# Shaping an antibody against a HIRAN domain-containing protein

The starting design is an antibody Fv that sits across loops and nearby strands of a HIRAN domain-containing protein from Microbacteriaceae. Plausible as they may seem, all structures and binding effects here are computed, not measured.

Target: MTTWLTEEFIAGVQHEPLAVTFGEHDLILRRSDARRNGTPGYGAELEVVEGDVVLGYITPYSEHEHGAVRADQFTVALPVLHRTLDGALGEIL

Starting design: VH: EVQLVQSGGGLVKPGGSLRLSCAASGITVSDYHMSWVRQAPGKGLEWVSVIGNNGQTRYADSVKGRFTISRDNSKNTLYLQMNSLRAEDTAVYYCARTEFDDDGYGYFDYWGQGTLVTVSS VL: DIQMTQSPSSLSASVGDRVTITCRASQSIGDDLNWYQQKPGKAPKLLIYAADTLQSGVPSRFSGSGSETEFTLTISSLHPDDFATYYCQQLDLAGPYTFGQGTKVEIK

Numbering runs sequentially along each chain. Antibody residues are labelled heavy-chain or light-chain, and the partners they touch belong to the target. Heavy-chain CDR-H1 and CDR-H2 follow the target's V76–L81 stretch, CDR-H3 meets N37, and the light chain gathers around R36 and Y42. Each step mutates the running best.

## Heavy-chain I51L, G52Y and R58W

In CDR-H2, heavy-chain I51 and G52 graze L78, while R58 lies against Y61 and L81 and hydrogen-bonds to the P79 backbone. Does predicted binding drop with these mutations?

Yes, sharply. No reliable pose emerges. The aromatic rings may crowd the site, and tryptophan probably cannot reproduce arginine's bond.

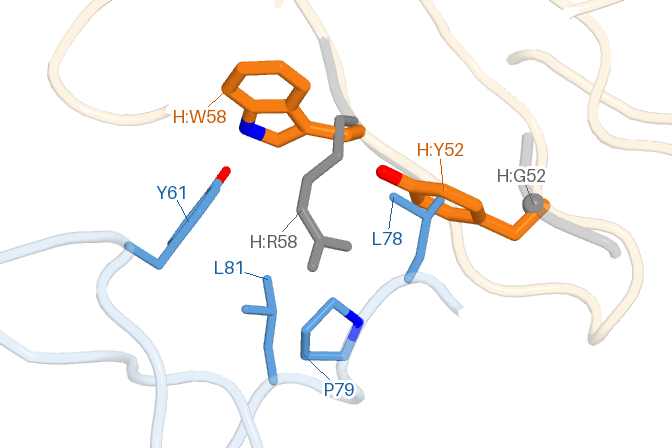
Heavy-chain R58W and G52Y, overlaid on the earlier pose near Y61, L78, P79 and L81, with old side chains gray, new ones orange and target residues blue. Here and below, any dashes link polar atoms that lie close in one sampled model; the text counts only contacts that most of the models share.

## Heavy-chain V50D and G52V

Heavy-chain V50, like G52, only brushes L78. True or false: these mutations change predicted binding very little?

False; it deteriorates greatly, leaving the pose uncertain. A charge beside leucine may be costly, and position 52 may lack room for a side chain.

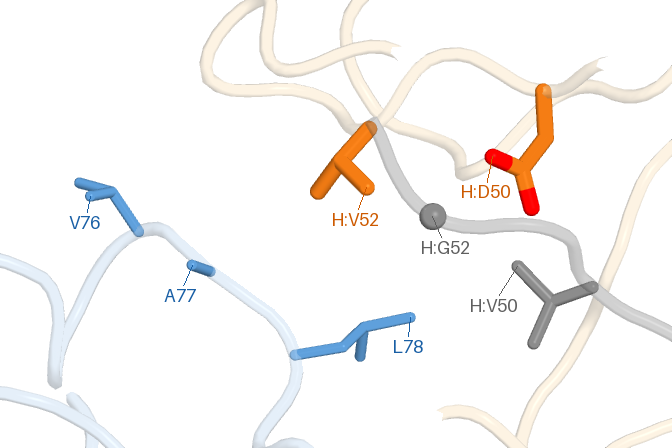
Heavy-chain G52V and V50D near V76, A77 and L78.

## Light-chain D32N and D92L

Both light-chain aspartates rest against Y42. D32 (CDR-L1) hydrogen-bonds to N37, and D92 (CDR-L3) forms a salt bridge with R36. Is the predicted effect on affinity positive, negative or null?

Positive, and this becomes the running best. Light-chain N32 bonds to both N37 and T39, while L92 keeps the Y42 contact without the bridge. CDR-H3 gains backbone bonds to T75, N37 and Y42, although heavy-chain Y105 loses its N37 bond and light-chain I2 and I29 leave Y42. Neutral side chains may suit the tyrosine's surroundings better.

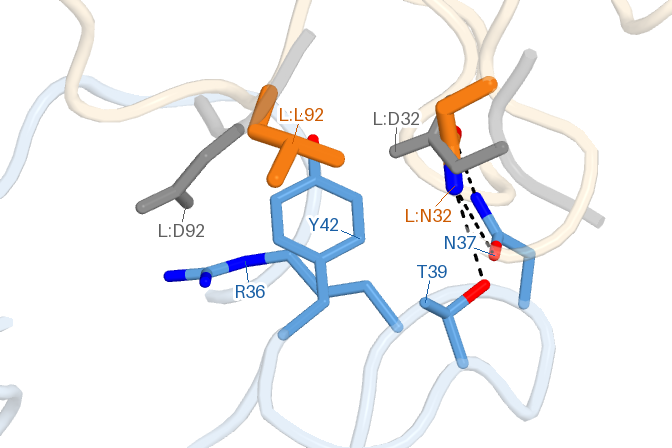
Light-chain D32N and D92L with R36, N37, T39 and Y42.

## Light-chain L92I and L93V

Light-chain L92 touches Y42. L93 nestles among R36, Y42 and V76–L78, and its backbone bonds to Y42. Is the variant modelled as a tighter or looser binder?

Much looser. Light-chain I92 still meets Y42, but V93 retains only R36, and CDR-H3 loses bonds to T75 and N37. Valine is probably too short for this pocket.

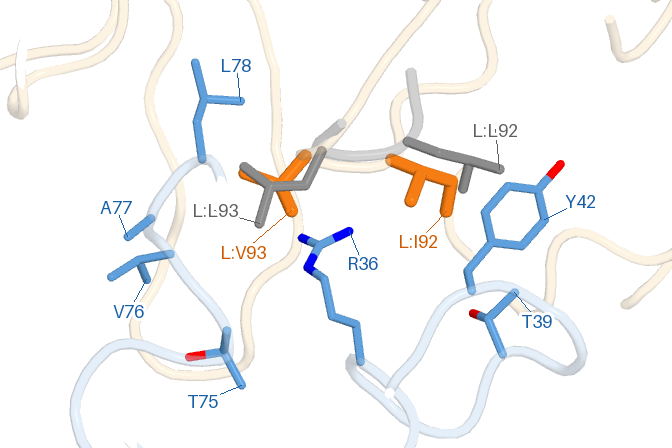
Light-chain L93V and L92I among R36, Y42 and T75–L78.

## Heavy-chain H33V, Q56I and D101N

Heavy-chain H33 (CDR-H1) bonds to the V76 backbone, Q56 (CDR-H2) leans on L78 and V80, and D101 (CDR-H3) skims T75 and V76. What is your call: keep, cut or indifferent?

Cut; predicted binding worsens greatly, with no dependable pose. Valine cannot make histidine's hydrogen bond, which may be part of the cost.

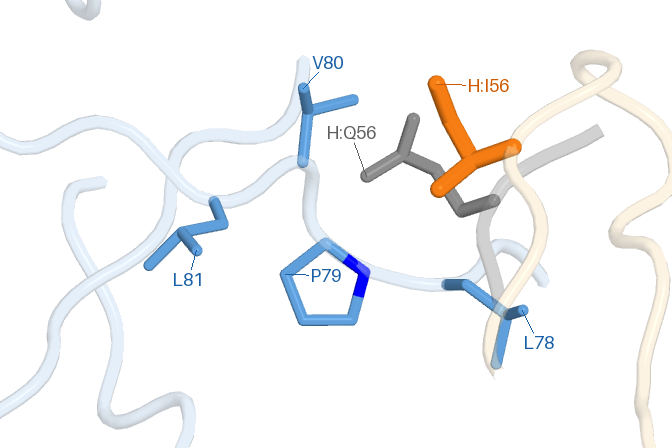
Heavy-chain Q56I beside L78–L81.

## Heavy-chain Q56E and D102T, light-chain A94E

Heavy-chain Q56 contacts L78 and V80, and the D102 backbone bonds to T75. Light-chain A94 (CDR-L3) grazes L78. Would these mutations leave binding unaffected?

No, it is predicted to rise, and all are carried forward. Heavy-chain E56 adds a bond to the L81 backbone, and T102 keeps the T75 bond. Light-chain E94 touches P79 and forms a salt bridge with R36, plausibly supplying the charge partner that R36 lost earlier.

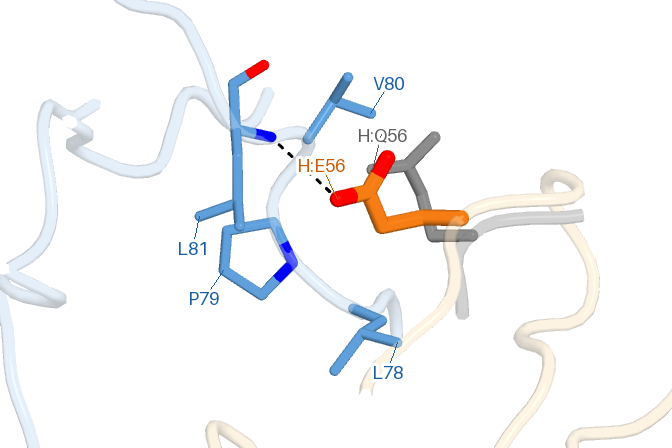
Heavy-chain Q56E beside L78–L81.

## Heavy-chain E56N, light-chain L92D

Heavy-chain E56 spans L78, V80 and the L81 backbone, while light-chain L92 rests on Y42. Does computed binding drop?

Yes, steeply. The shorter heavy-chain N56 bonds to the backbone of L78 instead of L81. Light-chain D92 regains its R36 bridge, but CDR-H3 loses bonds to N37 and Y42. An extra salt bridge apparently cannot offset these changes.

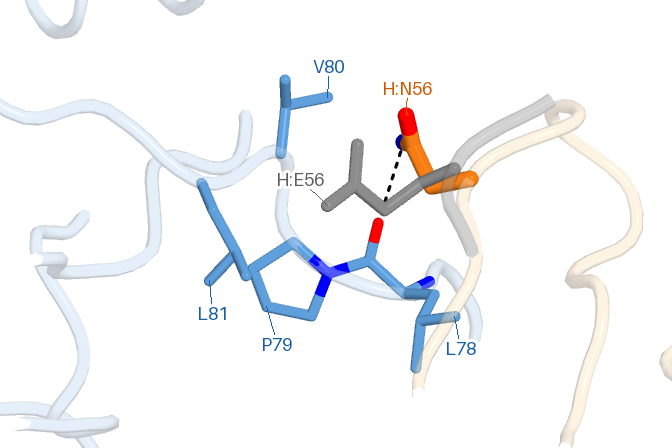
Heavy-chain E56N beside L78–L81.

## Heavy-chain N53D and T102R, light-chain S28N and L91I

Heavy-chain N53 and light-chain S28 have no lasting target contact. The heavy-chain T102 backbone bonds to T75, and light-chain L91 brushes Y42. True or false: predicted binding hardly changes?

False; it improves, giving a new running best. Light-chain N28 now reaches P40 from CDR-L1, while the other mutated positions keep their roles. The added contact may help, but no single mutation can take the credit.

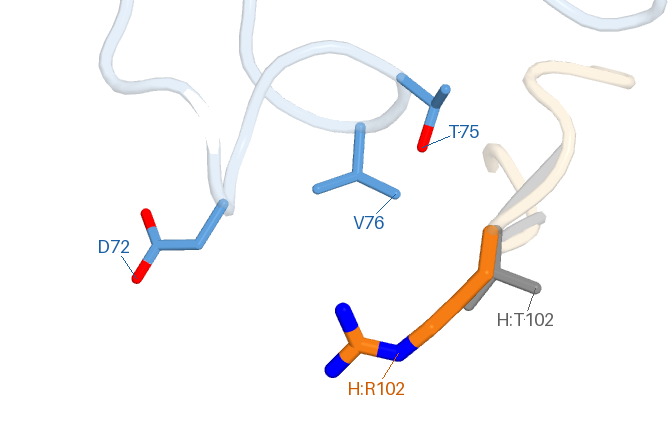
Heavy-chain T102R near D72, T75 and V76.

## Heavy-chain I51M and F100W

Heavy-chain I51 skims L78, and F100 (CDR-H3) lightly touches Y42, T75 and V76. Is the expected effect on affinity positive, negative or null?

Essentially null, so the running best stands. Heavy-chain W100 settles against V76, while M51 makes no steady contact. These positions seem to tolerate hydrophobic swaps.

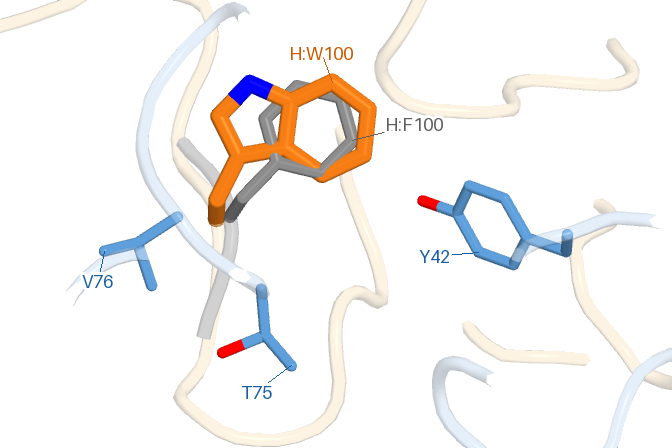
Heavy-chain F100W near Y42, T75 and V76.

## Heavy-chain D101R, D103E and G104Y, light-chain N28Y

In CDR-H3, heavy-chain D101 grazes T75 and V76, and the backbones of D103 and G104 bond to N37 and Y42 respectively. Light-chain N28 touches P40. Is predicted binding tighter or looser?

Far looser, with no trustworthy pose. Larger side chains may distort a loop that binds through its backbone.

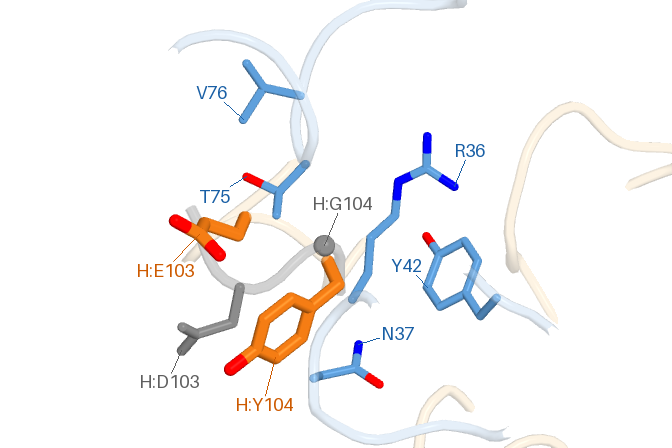
Heavy-chain G104Y and D103E, overlaid on the earlier pose near R36, N37, Y42 and T75.

## Heavy-chain R102Y, light-chain I29L, N32K and L93K

The heavy-chain R102 backbone bonds to T75. Light-chain I29 brushes T39, N32 bonds to N37 and T39, and L93 fills its pocket between Y42 and T75–L78. Keep, cut or indifferent?

Cut; computed binding is much worse and the pose unresolved. Lysine at light-chain 93 would put a positive charge in a largely hydrophobic pocket beside R36, one plausible cause.

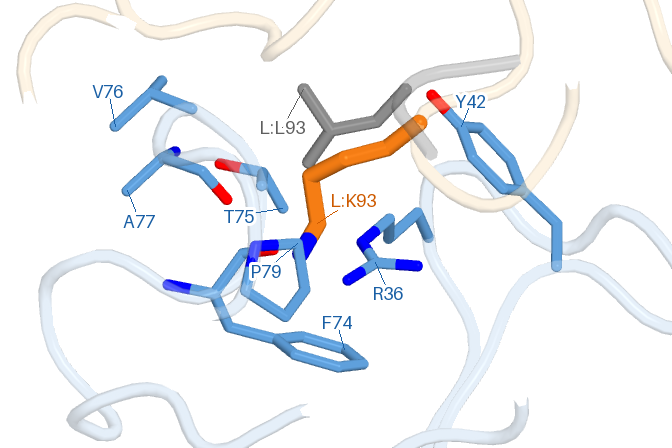
Light-chain L93K, overlaid on the earlier pose among R36, Y42 and F74–A77.

## Light-chain L92T and Y97F

In CDR-L3, light-chain L92 meets Y42 and Y97 grazes L78. Would binding be unaffected?

No, it is predicted to drop. Light-chain T92 still touches Y42, F97 has no lasting contact, and heavy-chain E56 loses its L81 bond. Threonine may cover the tyrosine less well than leucine.

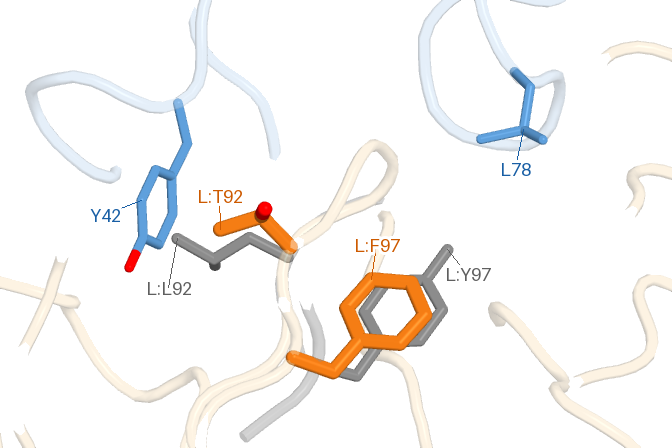
Light-chain L92T and Y97F with Y42 and L78.

## Heavy-chain H33I and G104N

Heavy-chain H33 bonds to the V76 backbone, and the G104 backbone bonds to Y42. Does modelled binding drop?

Yes, heavily. Heavy-chain I33 loses touch with the target. N104 keeps the Y42 bond and adds contacts with R36 and T75, but neighbouring R102 and D103 lose backbone bonds. New contacts may come at the expense of the loop's fit.

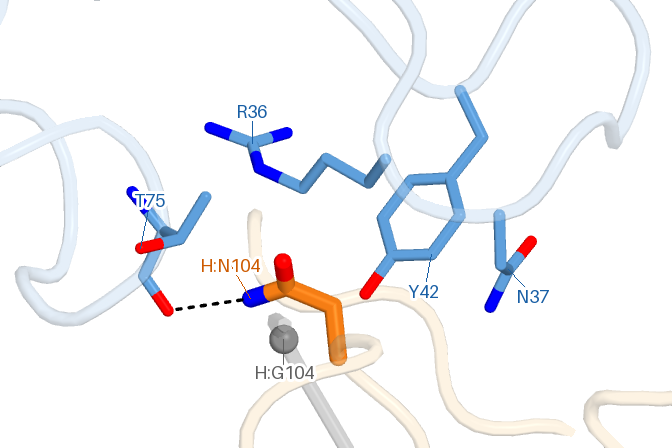
Heavy-chain G104N among R36, N37, Y42 and T75.

## Heavy-chain E56F and F100Y

Heavy-chain E56 lies along L78 and V80 and bonds to L81, while F100 skims Y42, T75 and V76. True or false: predicted binding changes very little?

False; it deteriorates severely, and no convincing pose appears. Phenylalanine cannot bond to the L81 backbone and may be too bulky, though the tyrosine could contribute too.

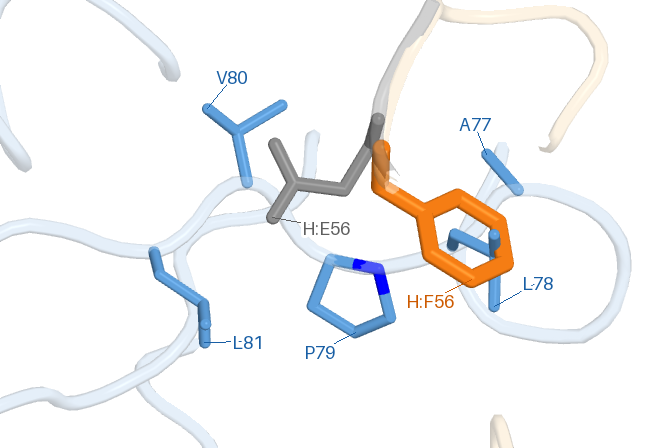
Heavy-chain E56F, overlaid on the earlier pose beside A77–L81.

## Heavy-chain N54Q, light-chain I29Y and G30N

Heavy-chain N54 (CDR-H2) bonds to the L78 backbone, and light-chain I29 and G30 brush T39. Is the computed effect on affinity positive, negative or null?

Strongly negative. Light-chain Y29 and N30 press against T39, but heavy-chain Q54 merely grazes Q73, and E56 loses its L81 bond. Glutamine may be too long to bond where asparagine does.

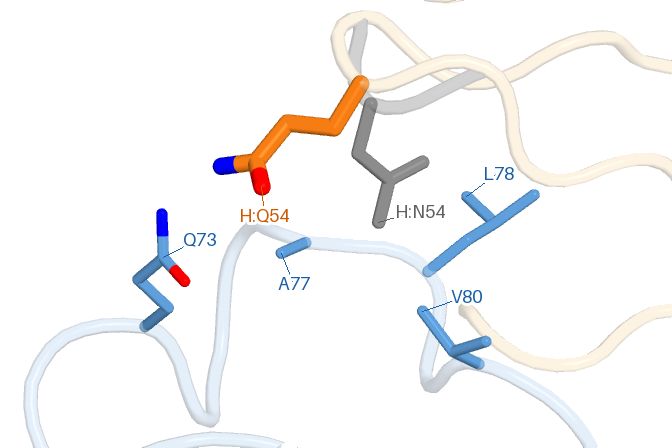
Heavy-chain N54Q near Q73, A77, L78 and V80.

## Heavy-chain R58K and Y105F, light-chain L92I

Heavy-chain R58 contacts Y61 and L81 and bonds to P79, while Y105 (CDR-H3) leans on N37. Light-chain L92 touches Y42. Is predicted binding tighter or looser?

Looser. Heavy-chain F105 and light-chain I92 keep their partners, but heavy-chain K58 gives up P79 and L81, bonding to Y61, as E56 and T57 now do. Arginine's broad tip may span this patch better.

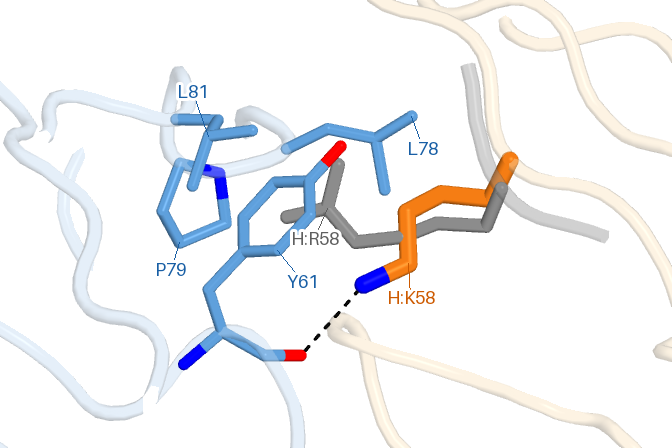
Heavy-chain R58K with Y61, L78, P79 and L81.

## Light-chain N28S, N32D and Q55E

Light-chain N28 touches P40, N32 bonds to N37 and T39 beside Y42, and Q55 (CDR-L2) has no steady contact. Keep, cut or indifferent?

Cut; predicted binding worsens. Light-chain S28 only skims P40, D32 keeps the same partners and E55 stays clear. Heavy-chain E56 and D103 lose bonds to L81 and N37, which the local contacts do not explain.

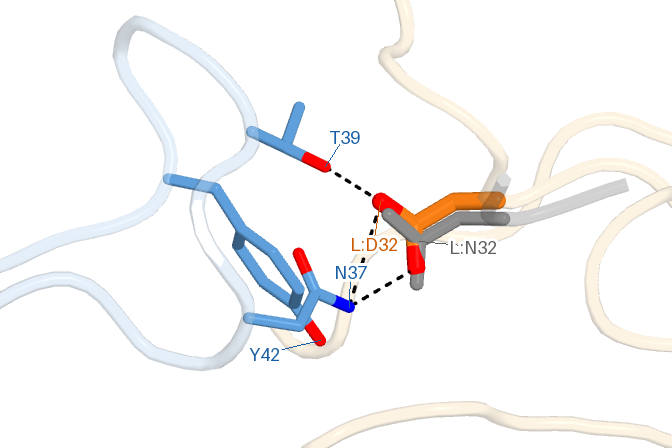
Light-chain N32D with N37, T39 and Y42.

## The final design

The overall best carries heavy-chain N53D, Q56E and D102R with light-chain S28N, D32N, L91I, D92L and A94E. It is predicted to bind far better than the start, with a confidently modelled interface.

Final design: VH: EVQLVQSGGGLVKPGGSLRLSCAASGITVSDYHMSWVRQAPGKGLEWVSVIGDNGETRYADSVKGRFTISRDNSKNTLYLQMNSLRAEDTAVYYCARTEFDRDGYGYFDYWGQGTLVTVSS VL: DIQMTQSPSSLSASVGDRVTITCRASQNIGDNLNWYQQKPGKAPKLLIYAADTLQSGVPSRFSGSGSETEFTLTISSLHPDDFATYYCQQILLEGPYTFGQGTKVEIK

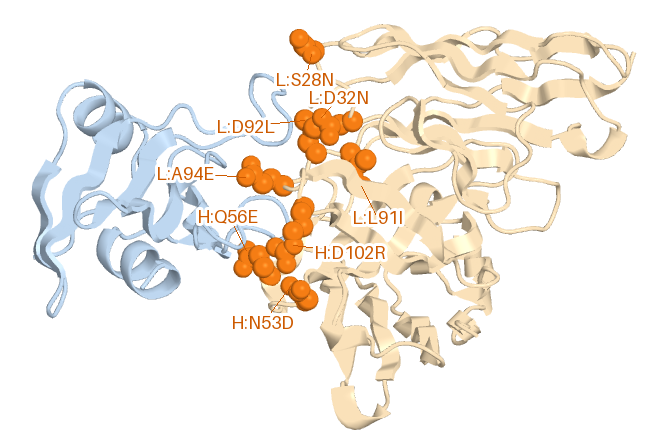
The final complex, with the target pale blue, the antibody pale orange and side chains that differ from the start as orange spheres.

## What this target wants

Because the mutations come in groups, preferences at single positions are inferences. Along the target's V76–L81 backbone, the predictions favor hydrogen-bonding side chains of the right reach: heavy-chain H33, N54, E56 and R58. CDR-H3 holds T75, N37 and Y42 through its backbone, accepting varied residues at heavy-chain 102 but apparently preferring glycine at 104.

In the light chain, they favor leucine at 93 for the pocket between Y42 and L78, leucine at 92 against Y42, asparagines at 28 and 32 for P40, N37 and T39, and glutamate at 94 to pair with R36.

They argue against enlarging heavy-chain G52 or G104, putting hydrophobic residues at heavy-chain 33 or 56, and shortening or charging light-chain L93. Extra contacts offer little when the backbone hydrogen bonds give way.